The target was the outer membrane protein assembly factor BamE domain-containing protein from Brevundimonas.

Target sequence: MIRLTSAAFAAALVLSGCASIGTNYNPAVLAQLTPGMTEAEVIARMGTPNSRTVLHDGTTSLMWLHSSATAFGTGGAKSAAILLDRDGRFVRVITTTETKLN

Starting nanobody, numbered sequentially along the chain: QVQLVESGGGVVQAGGSLRLSCAASGSTSRINAMAWYRQAPGNVRRLVAAINVAGGFTNYEDSVRGRFTISRDNAENTVSLQMNSLKPEDTAIYYCNVYTLSANGFGGEDSWGQGTQVTVSS

Here is the predicted structure of the unmutated complex.
């Protein structure tokens, strides 16, 4: 298991009165993703991923990250990563996260 | 954990039909999708058909589209594959697969059956 360091994400956040970063995907859509969906079908439902990584075994990981904040300290962050097989078809959700600031 | 029991495999002549069935038991409440994969000798395991539990969406490998039908039974823990107009190239070990989503946000897990042999003779 490769650990990601927190330092890699620090430069991506910009705060102003109301600010957001990344693709604001609908988390409910993750349950609708079905093995065998093409990458294009996944993107049509999830929106453009923030990153796309081809792994050593020829599989592909897609990741969405969305964060938002207001001047009053409210907002949140969410992320999702999914796996595509060597033919570019959905296999599974790898992980999800969600954090809210009230 | 989810346990899977496949049935319905066998030997059939080209043009014939078979119906595979897979019953899931155990921790079934978070099942998200059920699927059939197959592996012919010398080949990698590949998706044949899948069905999403929440929306009922289905996907099929191109070579079986129109001939095979995936469905869930009344209990929602049994998935079937109706295989019509069988061809010798459909010969393979067929595996039942269940994909569950974790409630704690750590993604999904697969469970696999042991496989059932389908042989289509010419």
């Amino acid at each position: 298991m490769i650990r990601l360091t927190s330092a890699a994400f620090a430069a991506a956040l910009v705060l102003s009165g109301c600010a957001s970063i990344g693709t604001n995907y609908n988390p409910a859509v993750l349950a609708q993703l079905t093995p065998g969906m093409t990458e294009a079908e996944v993107i049509a439902r999830m929106g453009t991923p923030n990153s796309r990584t081809v792994l050593h075994d020829g599989t592909t990981s897609l990741m969405w990250l969305h964060s938002s904040a207001t001047a009053f300290g409210t907002g949140g962050a969410k992320s999702a990563a999914i796996l595509l097989d060597r033919d570019g078809r959905f296999v599974r959700v790898i992980t999800t996260t969600e954090t809210k600031l009230n | 954990q989810v346990q899977l029991v496949e049935s319905g495999g066998g030997v059939v002549q080209a043009g014939g039909s078979l119906r595979l069935s897979c019953a899931a038991s155990g921790s079934t409440s978070r099942i998200n999708a059920m699927a059939w994969y197959r592996q012919a000798p010398g080949n990698v395991r590949r998706l044949v058909a899948a069905i999403n539990v929440a929306g009922g969406f289905t996907n099929y490998e191109d070579s079986v589209r129109g001939r095979f039908t995936i469905s869930r039974d009344n209990a929602e823990n049994t998935v079937s594959l109706q295989m019509n107009s069988l061809k010798p190239e459909d010969t393979a070990i067929y595996y039942c697969n269940v994909y569950t989503l974790s409630a704690n946000g750590f993604g999904g897990e697969d469970s696999w059956g042991q496989g059932t042999q389908v042989t289509v003779s010419s």

Every structure and every effect on binding described here was predicted by computer, not measured.

## Mutant 1: Ala50Val

After Ala50Val, the predicted affinity for the target was far lower than that of the starting design, which remained the running best. The nanobody's Ala50, in CDR2, had rested against Pro35 in a target loop, whereas the mutant had no reliable docked position. Valine adds two methyl groups close to the backbone, probably more than this spot could hold.

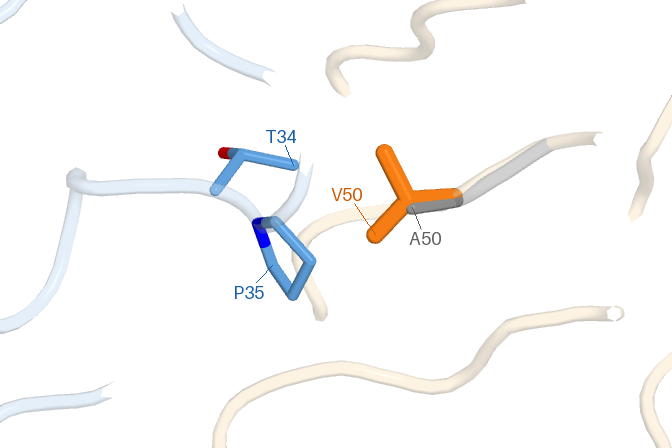
Ala50Val overlaid on the earlier pose near Thr34 and Pro35, with the old side chain gray, the new one orange and target residues blue. These views use one predicted model apiece and draw its polar contacts as dashes; the discussion ignores those that don't recur across predictions.

## Mutant 2: Tyr99Leu

With Tyr99Leu, predicted binding weakened sharply, and the substitution was dropped. In CDR3, Tyr99 had lain against Phe90 and Arg92 of a target strand and hydrogen-bonded to the backbone of Val93. With leucine, the complex could not be modelled with confidence. Leucine is hydrophobic but has no hydroxyl, so a loss of polar character may have mattered.

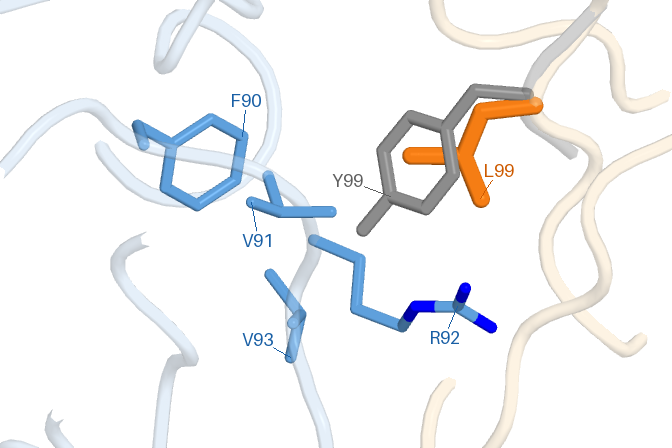
Tyr99Leu overlaid on the earlier pose beside target Phe90, Arg92 and Val93.

## Mutant 3: Tyr99Thr and Leu101Asp

On this prediction, Tyr99Thr with Leu101Asp would make binding much weaker, so neither was kept. The pair removed the tyrosine ring and replaced CDR3's Leu101, which had touched the target's Ala31 and Val93. No dependable pose emerged. A carboxylate is costly to bury among such nonpolar groups, but this mutant alone could not assign the loss to either substitution.

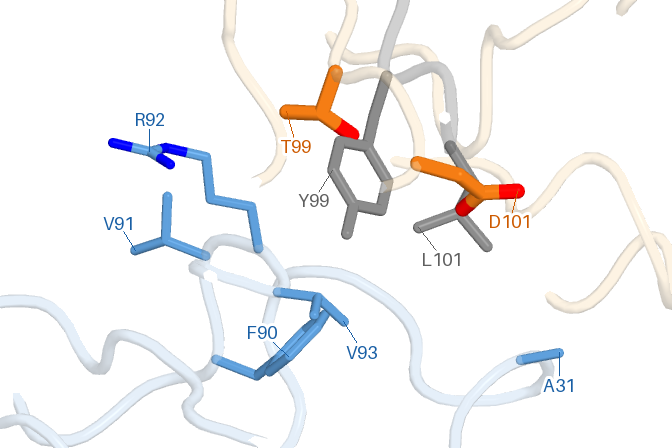
Tyr99Thr and Leu101Asp with target Ala31, Phe90, Arg92 and Val93.

## Mutant 4: Ala33Asn

Per the model, binding after Ala33Asn moved strongly upward, and this mutant became the running best. CDR1's Ala33 had simply touched the target's Pro35. Asparagine preserved that contact and added a hydrogen bond to the backbone of the target's Leu33.

Elsewhere, the nanobody's Leu101 lost contact with Ala31, and its Gly108 lost a backbone hydrogen bond with Val93. The new bond apparently outweighed both. Loops often leave backbone groups unpaired, and a short amide is well suited to satisfying them.

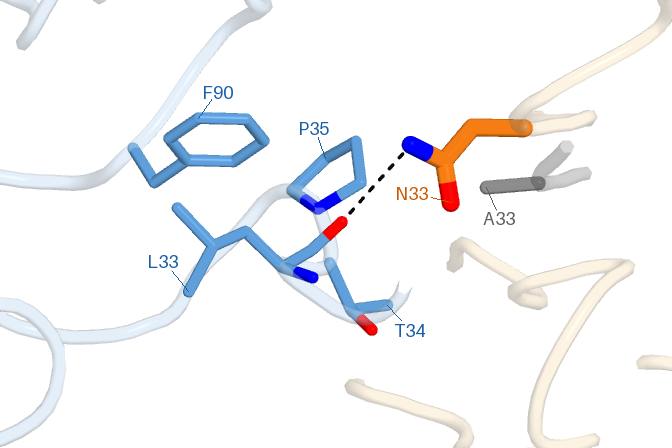
Ala33Asn with target Leu33, Thr34, Pro35 and Phe90.

## Mutant 5: Asn52Gln and Asn59Leu

After Asn52Gln and Asn59Leu, the computed affinity was far lower, and both were discarded. In CDR2, Asn52 had hydrogen-bonded to the target backbone at Ala31 and Leu33 while touching Gln32 and Thr34. Asn59 had bonded to the backbone of Pro35 and lain against Gly36.

The mutant's placement was uncertain. Glutamine carries its amide one carbon farther out, and leucine's side chain cannot form hydrogen bonds, so either could have loosened the hold on this loop.

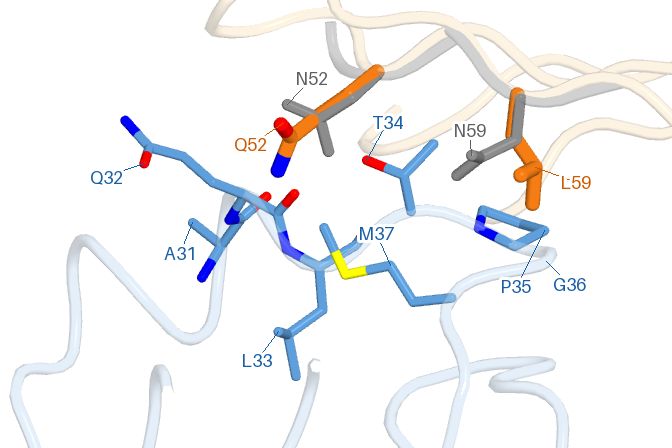
Asn52Gln and Asn59Leu overlaid on the earlier pose along target Ala31 to Met37.

## Mutant 6: Phe57Asp

With Phe57Asp, modelled binding weakened greatly, leaving the Ala33Asn design as the running best. CDR2's Phe57 had leaned on Gln32 in a target helix, and with aspartate no convincing pose was found. A small, charged side chain presumably could not cover the glutamine as the broad ring had, and nothing else made up for it.

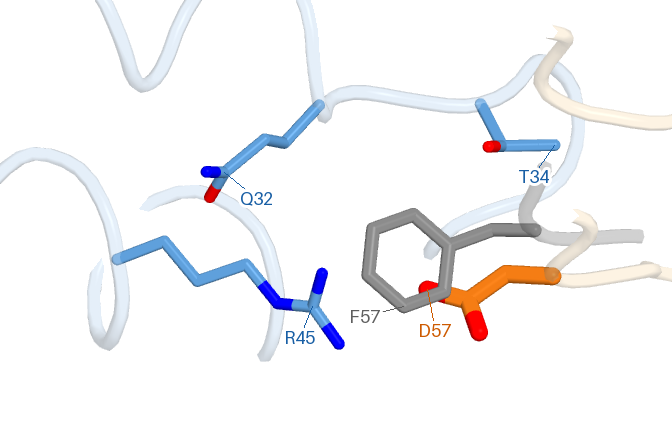
Phe57Asp with target Gln32, Thr34 and Arg45.

## Mutant 7: Gly55Thr and Phe57Asp

On this prediction, Gly55Thr with Phe57Asp would make binding stronger, and the pair joined Asn33 in the running best. Gly55 in CDR2 had only grazed the target's Gln32, but threonine settled against it. Asp57 gave up the phenylalanine's contact with Gln32 and just brushed Thr34, while the nanobody's Asn32 gained packing against Ala31.

Comparison with mutant 6 showed that Thr55 rescued the aspartate-bearing design, plausibly by taking over the contact with Gln32. Whether Asp57 contributed anything remained unknown, since Thr55 was not tried without it.

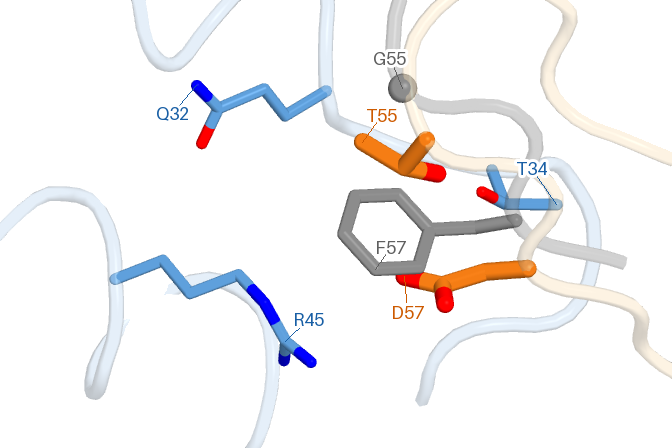
Gly55Thr and Phe57Asp with target Gln32, Thr34 and Arg45.

## Mutant 8: Phe106Tyr

Per the model, binding after Phe106Tyr moved neither appreciably up nor down, so the running best kept phenylalanine. This CDR3 residue had made only glancing contact with the target's Thr96, whereas tyrosine lay against Thr97. The added hydroxyl found no hydrogen-bonding partner on the target, which may explain why the new contact counted for little.

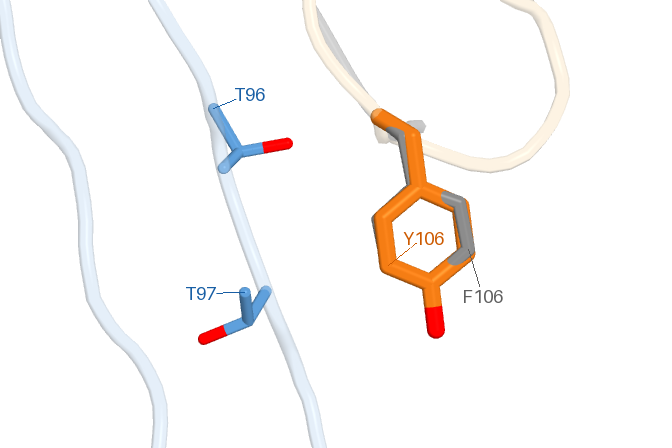
Phe106Tyr beside target Thr96 and Thr97.

## Mutant 9: Thr100Ile

After Thr100Ile, the predicted affinity was much lower, and threonine stayed. Neither side chain at this CDR3 position touched the target consistently, yet the nanobody shifted and its Asn52 lost a hydrogen bond to the backbone of Gln32. Direct contacts did not explain the result. Thr100 may have helped shape the loop that presented its neighbors to the target.

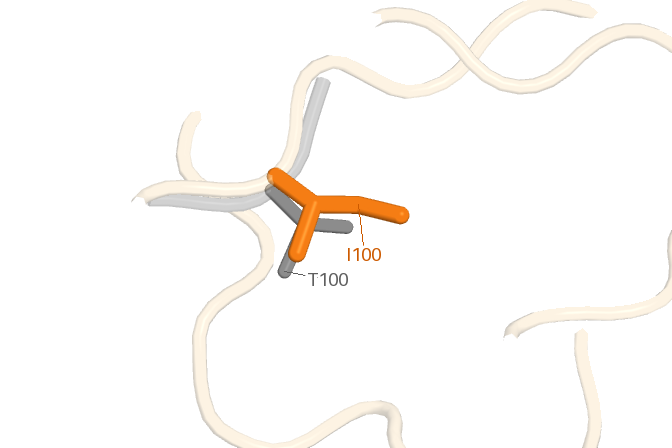
Thr100Ile with the old binder laid onto the new pose and no target residue near enough to draw.

## Mutant 10: Gly105Tyr

With Gly105Tyr, computed binding held roughly steady, and the running best was unchanged. Gly105 in CDR3 had hydrogen-bonded through its backbone to the target's Thr96, and tyrosine also did so, backbone to backbone. The ring added no packing against the target. A contact made by the main chain can evidently survive a large change of side chain.

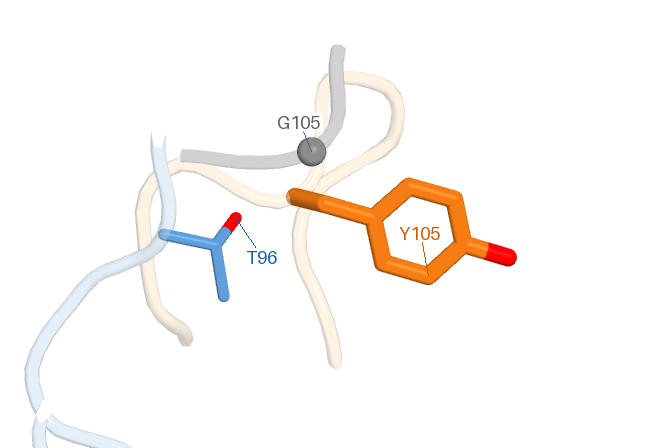
Gly105Tyr beside target Thr96.

## Mutant 11: Asn33Thr

On this prediction, Asn33Thr would make binding weaker, so Asn33 was retained. Threonine still touched the target's Pro35 but lost the hydrogen bond to the backbone of Leu33. Its hydroxyl sits closer to the main chain than asparagine's amide does and probably could not reach. Like the original alanine, it offered packing alone.

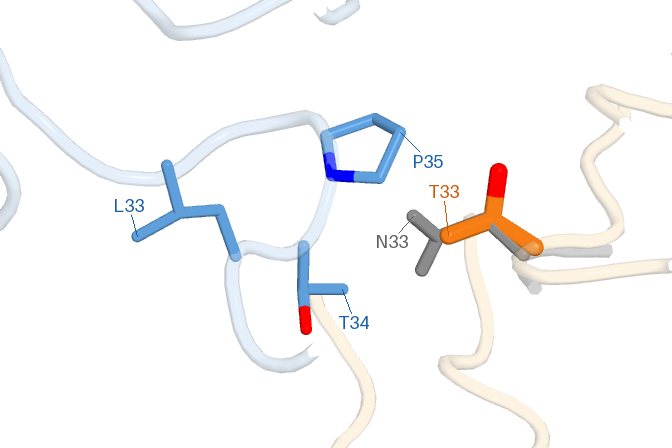
Asn33Thr with target Leu33, Thr34 and Pro35.

## Mutant 12: Asn32Glu and Tyr99Val

Per the model, binding after Asn32Glu and Tyr99Val moved steeply downward, and neither was carried forward. CDR1's Asn32 had touched the target's Ala31 and hydrogen-bonded to its backbone, while Tyr99 had contacted Arg92 and bonded to Val93. The mutant could not be docked reliably. Glutamate cannot donate a hydrogen bond to a backbone carbonyl, and valine has no hydroxyl, but their effects could not be separated.

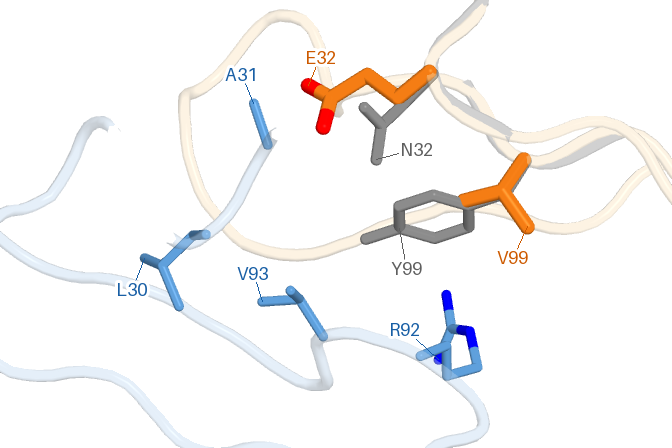
Asn32Glu and Tyr99Val overlaid on the earlier pose near target Leu30, Ala31, Arg92 and Val93.

## Mutant 13: Tyr99Thr

After Tyr99Thr, the predicted affinity was higher, and the mutant became the running best. Threonine kept the contact with the target's Arg92 but gave up the hydrogen bond to Val93. Along CDR3, Asn104 gained a hydrogen bond to the backbone of Glu98, Gly108 paired its backbone with that of Ile94, and Asp110 packed against Arg92. Hydrogen bonds from Asn52 to Gln32 and from Gly105 to Thr96 were lost.

A small polar residue may have let CDR3 settle along the strand in a way that leucine had not. The result also cast suspicion on Leu101Asp in mutant 3, although that mutant had a different background.

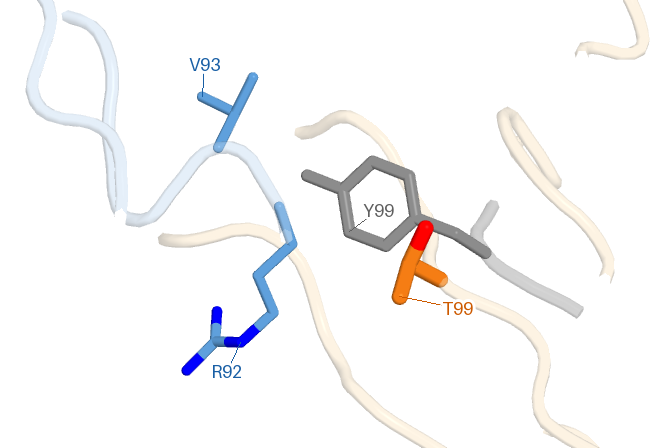
Tyr99Thr beside target Arg92 and Val93.

## Mutant 14: Asn52Lys

With Asn52Lys, predicted binding weakened markedly, and asparagine stayed. Lysine reproduced the hydrogen bonds to the target's Ala31 and Leu33 and the contacts with Gln32 and Thr34. However, the nanobody's Asn32 and Asn33 lost their hydrogen bonds to the target backbone, and Thr55 came away from Gln32. A new contact between framework Val44 and the target's Arg86 did not compensate. The long, charged side chain seemed to keep its own contacts at its neighbors' expense.

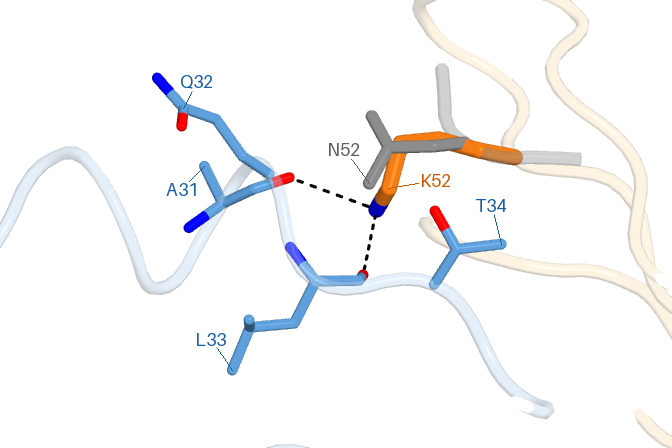
Asn52Lys with target Ala31, Gln32, Leu33 and Thr34.

## Mutant 15: Leu101Phe

On this prediction, Leu101Phe would make binding far weaker, and it was set aside. Leu101 had nestled among the target's Leu30, Ala31 and Val93. Phenylalanine instead met Asn24, Tyr25 and Asn26, with the nanobody in a different pose. The rigid ring probably did not fit the original site, suggesting that shape mattered as well as hydrophobicity.

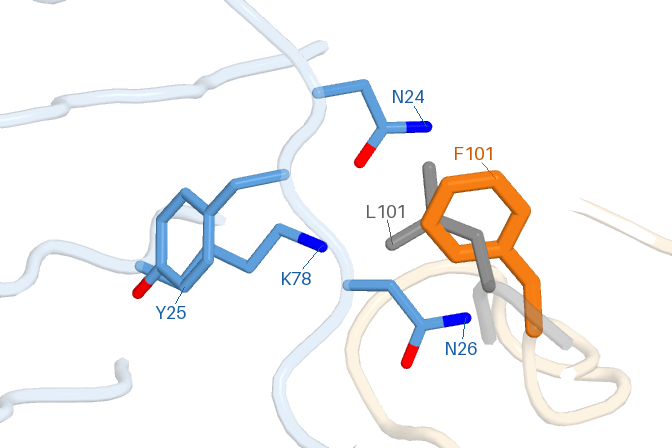
Leu101Phe with the old binder laid onto the new pose, near target Asn24, Tyr25, Asn26 and Lys78.

## Mutant 16: Asn33Tyr

Per the model, binding after Asn33Tyr fell far below that of the running best. Tyrosine traded the hydrogen bond to the target's Leu33 for one to the backbone of Leu30, and touched Leu33, Pro35, Phe90 and Arg92. Meanwhile, the nanobody's Asn52 lost contact with Gln32, and Asn104 lost its bond to Glu98. Despite its wider contacts, the bulky ring appeared to disturb both CDR2 and CDR3, and it was not kept.

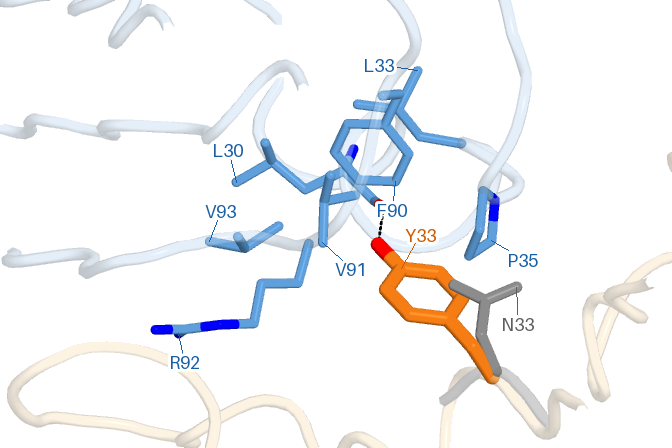
Asn33Tyr with target Leu30, Leu33, Pro35, Phe90 and Arg92.

## The best design and what the target favored

The best design overall was mutant 13, carrying Ala33Asn, Gly55Thr, Phe57Asp and Tyr99Thr. Its interface was modelled with confidence, and it was predicted to bind far better than the starting nanobody.

Final sequence: QVQLVESGGGVVQAGGSLRLSCAASGSTSRINNMAWYRQAPGNVRRLVAAINVATGDTNYEDSVRGRFTISRDNAENTVSLQMNSLKPEDTAIYYCNVTTLSANGFGGEDSWGQGTQVTVSS

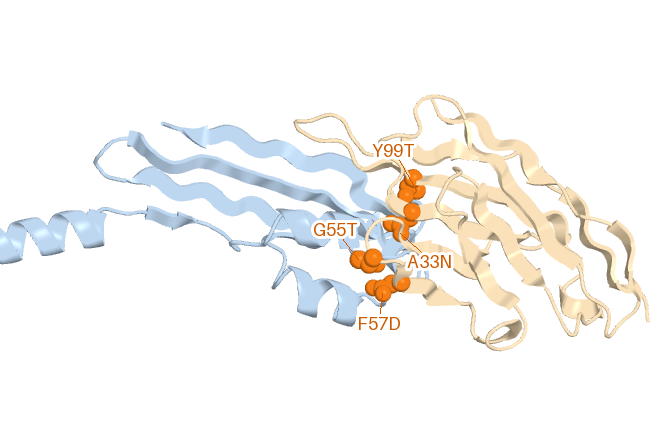
The final complex, with the target pale blue, the nanobody pale orange and the side chains that differ from the start as orange spheres.

Along the target's helix and loop from Ala31 to Gly36, the predictions favored short side chains that hydrogen-bond to the backbone. The nanobody's Asn32, Asn33, Asn52 and Asn59 filled this role, with direct evidence for asparagine at positions 33 and 52. Small Ala50 and framework Leu47 lay against Pro35, and Gln32 seemed to need a packing partner, supplied by Thr55. Framework Arg46 formed a salt bridge with the target's Asp87, though its importance was untested.

Along the target strand from Arg92 to Glu98, the predictions favored a CDR3 held largely by hydrogen bonds involving backbone atoms, through Ser102, Asn104, Gly105 and Gly108. Small, polar Thr99 sat against Arg92, as did Asp110, while aliphatic Leu101 suited the patch formed by Leu30, Ala31 and Val93. The aromatic substitutions at nanobody positions 105 and 106 brought no clear gain.

The predictions argued against extra bulk at nanobody positions 50, 52 and 101, a ring at 33, leucine at 99, isoleucine at 100, and removing Phe57 without another partner for Gln32. They favored compact side chains that added a well-placed contact while leaving the surrounding hydrogen bonds largely intact.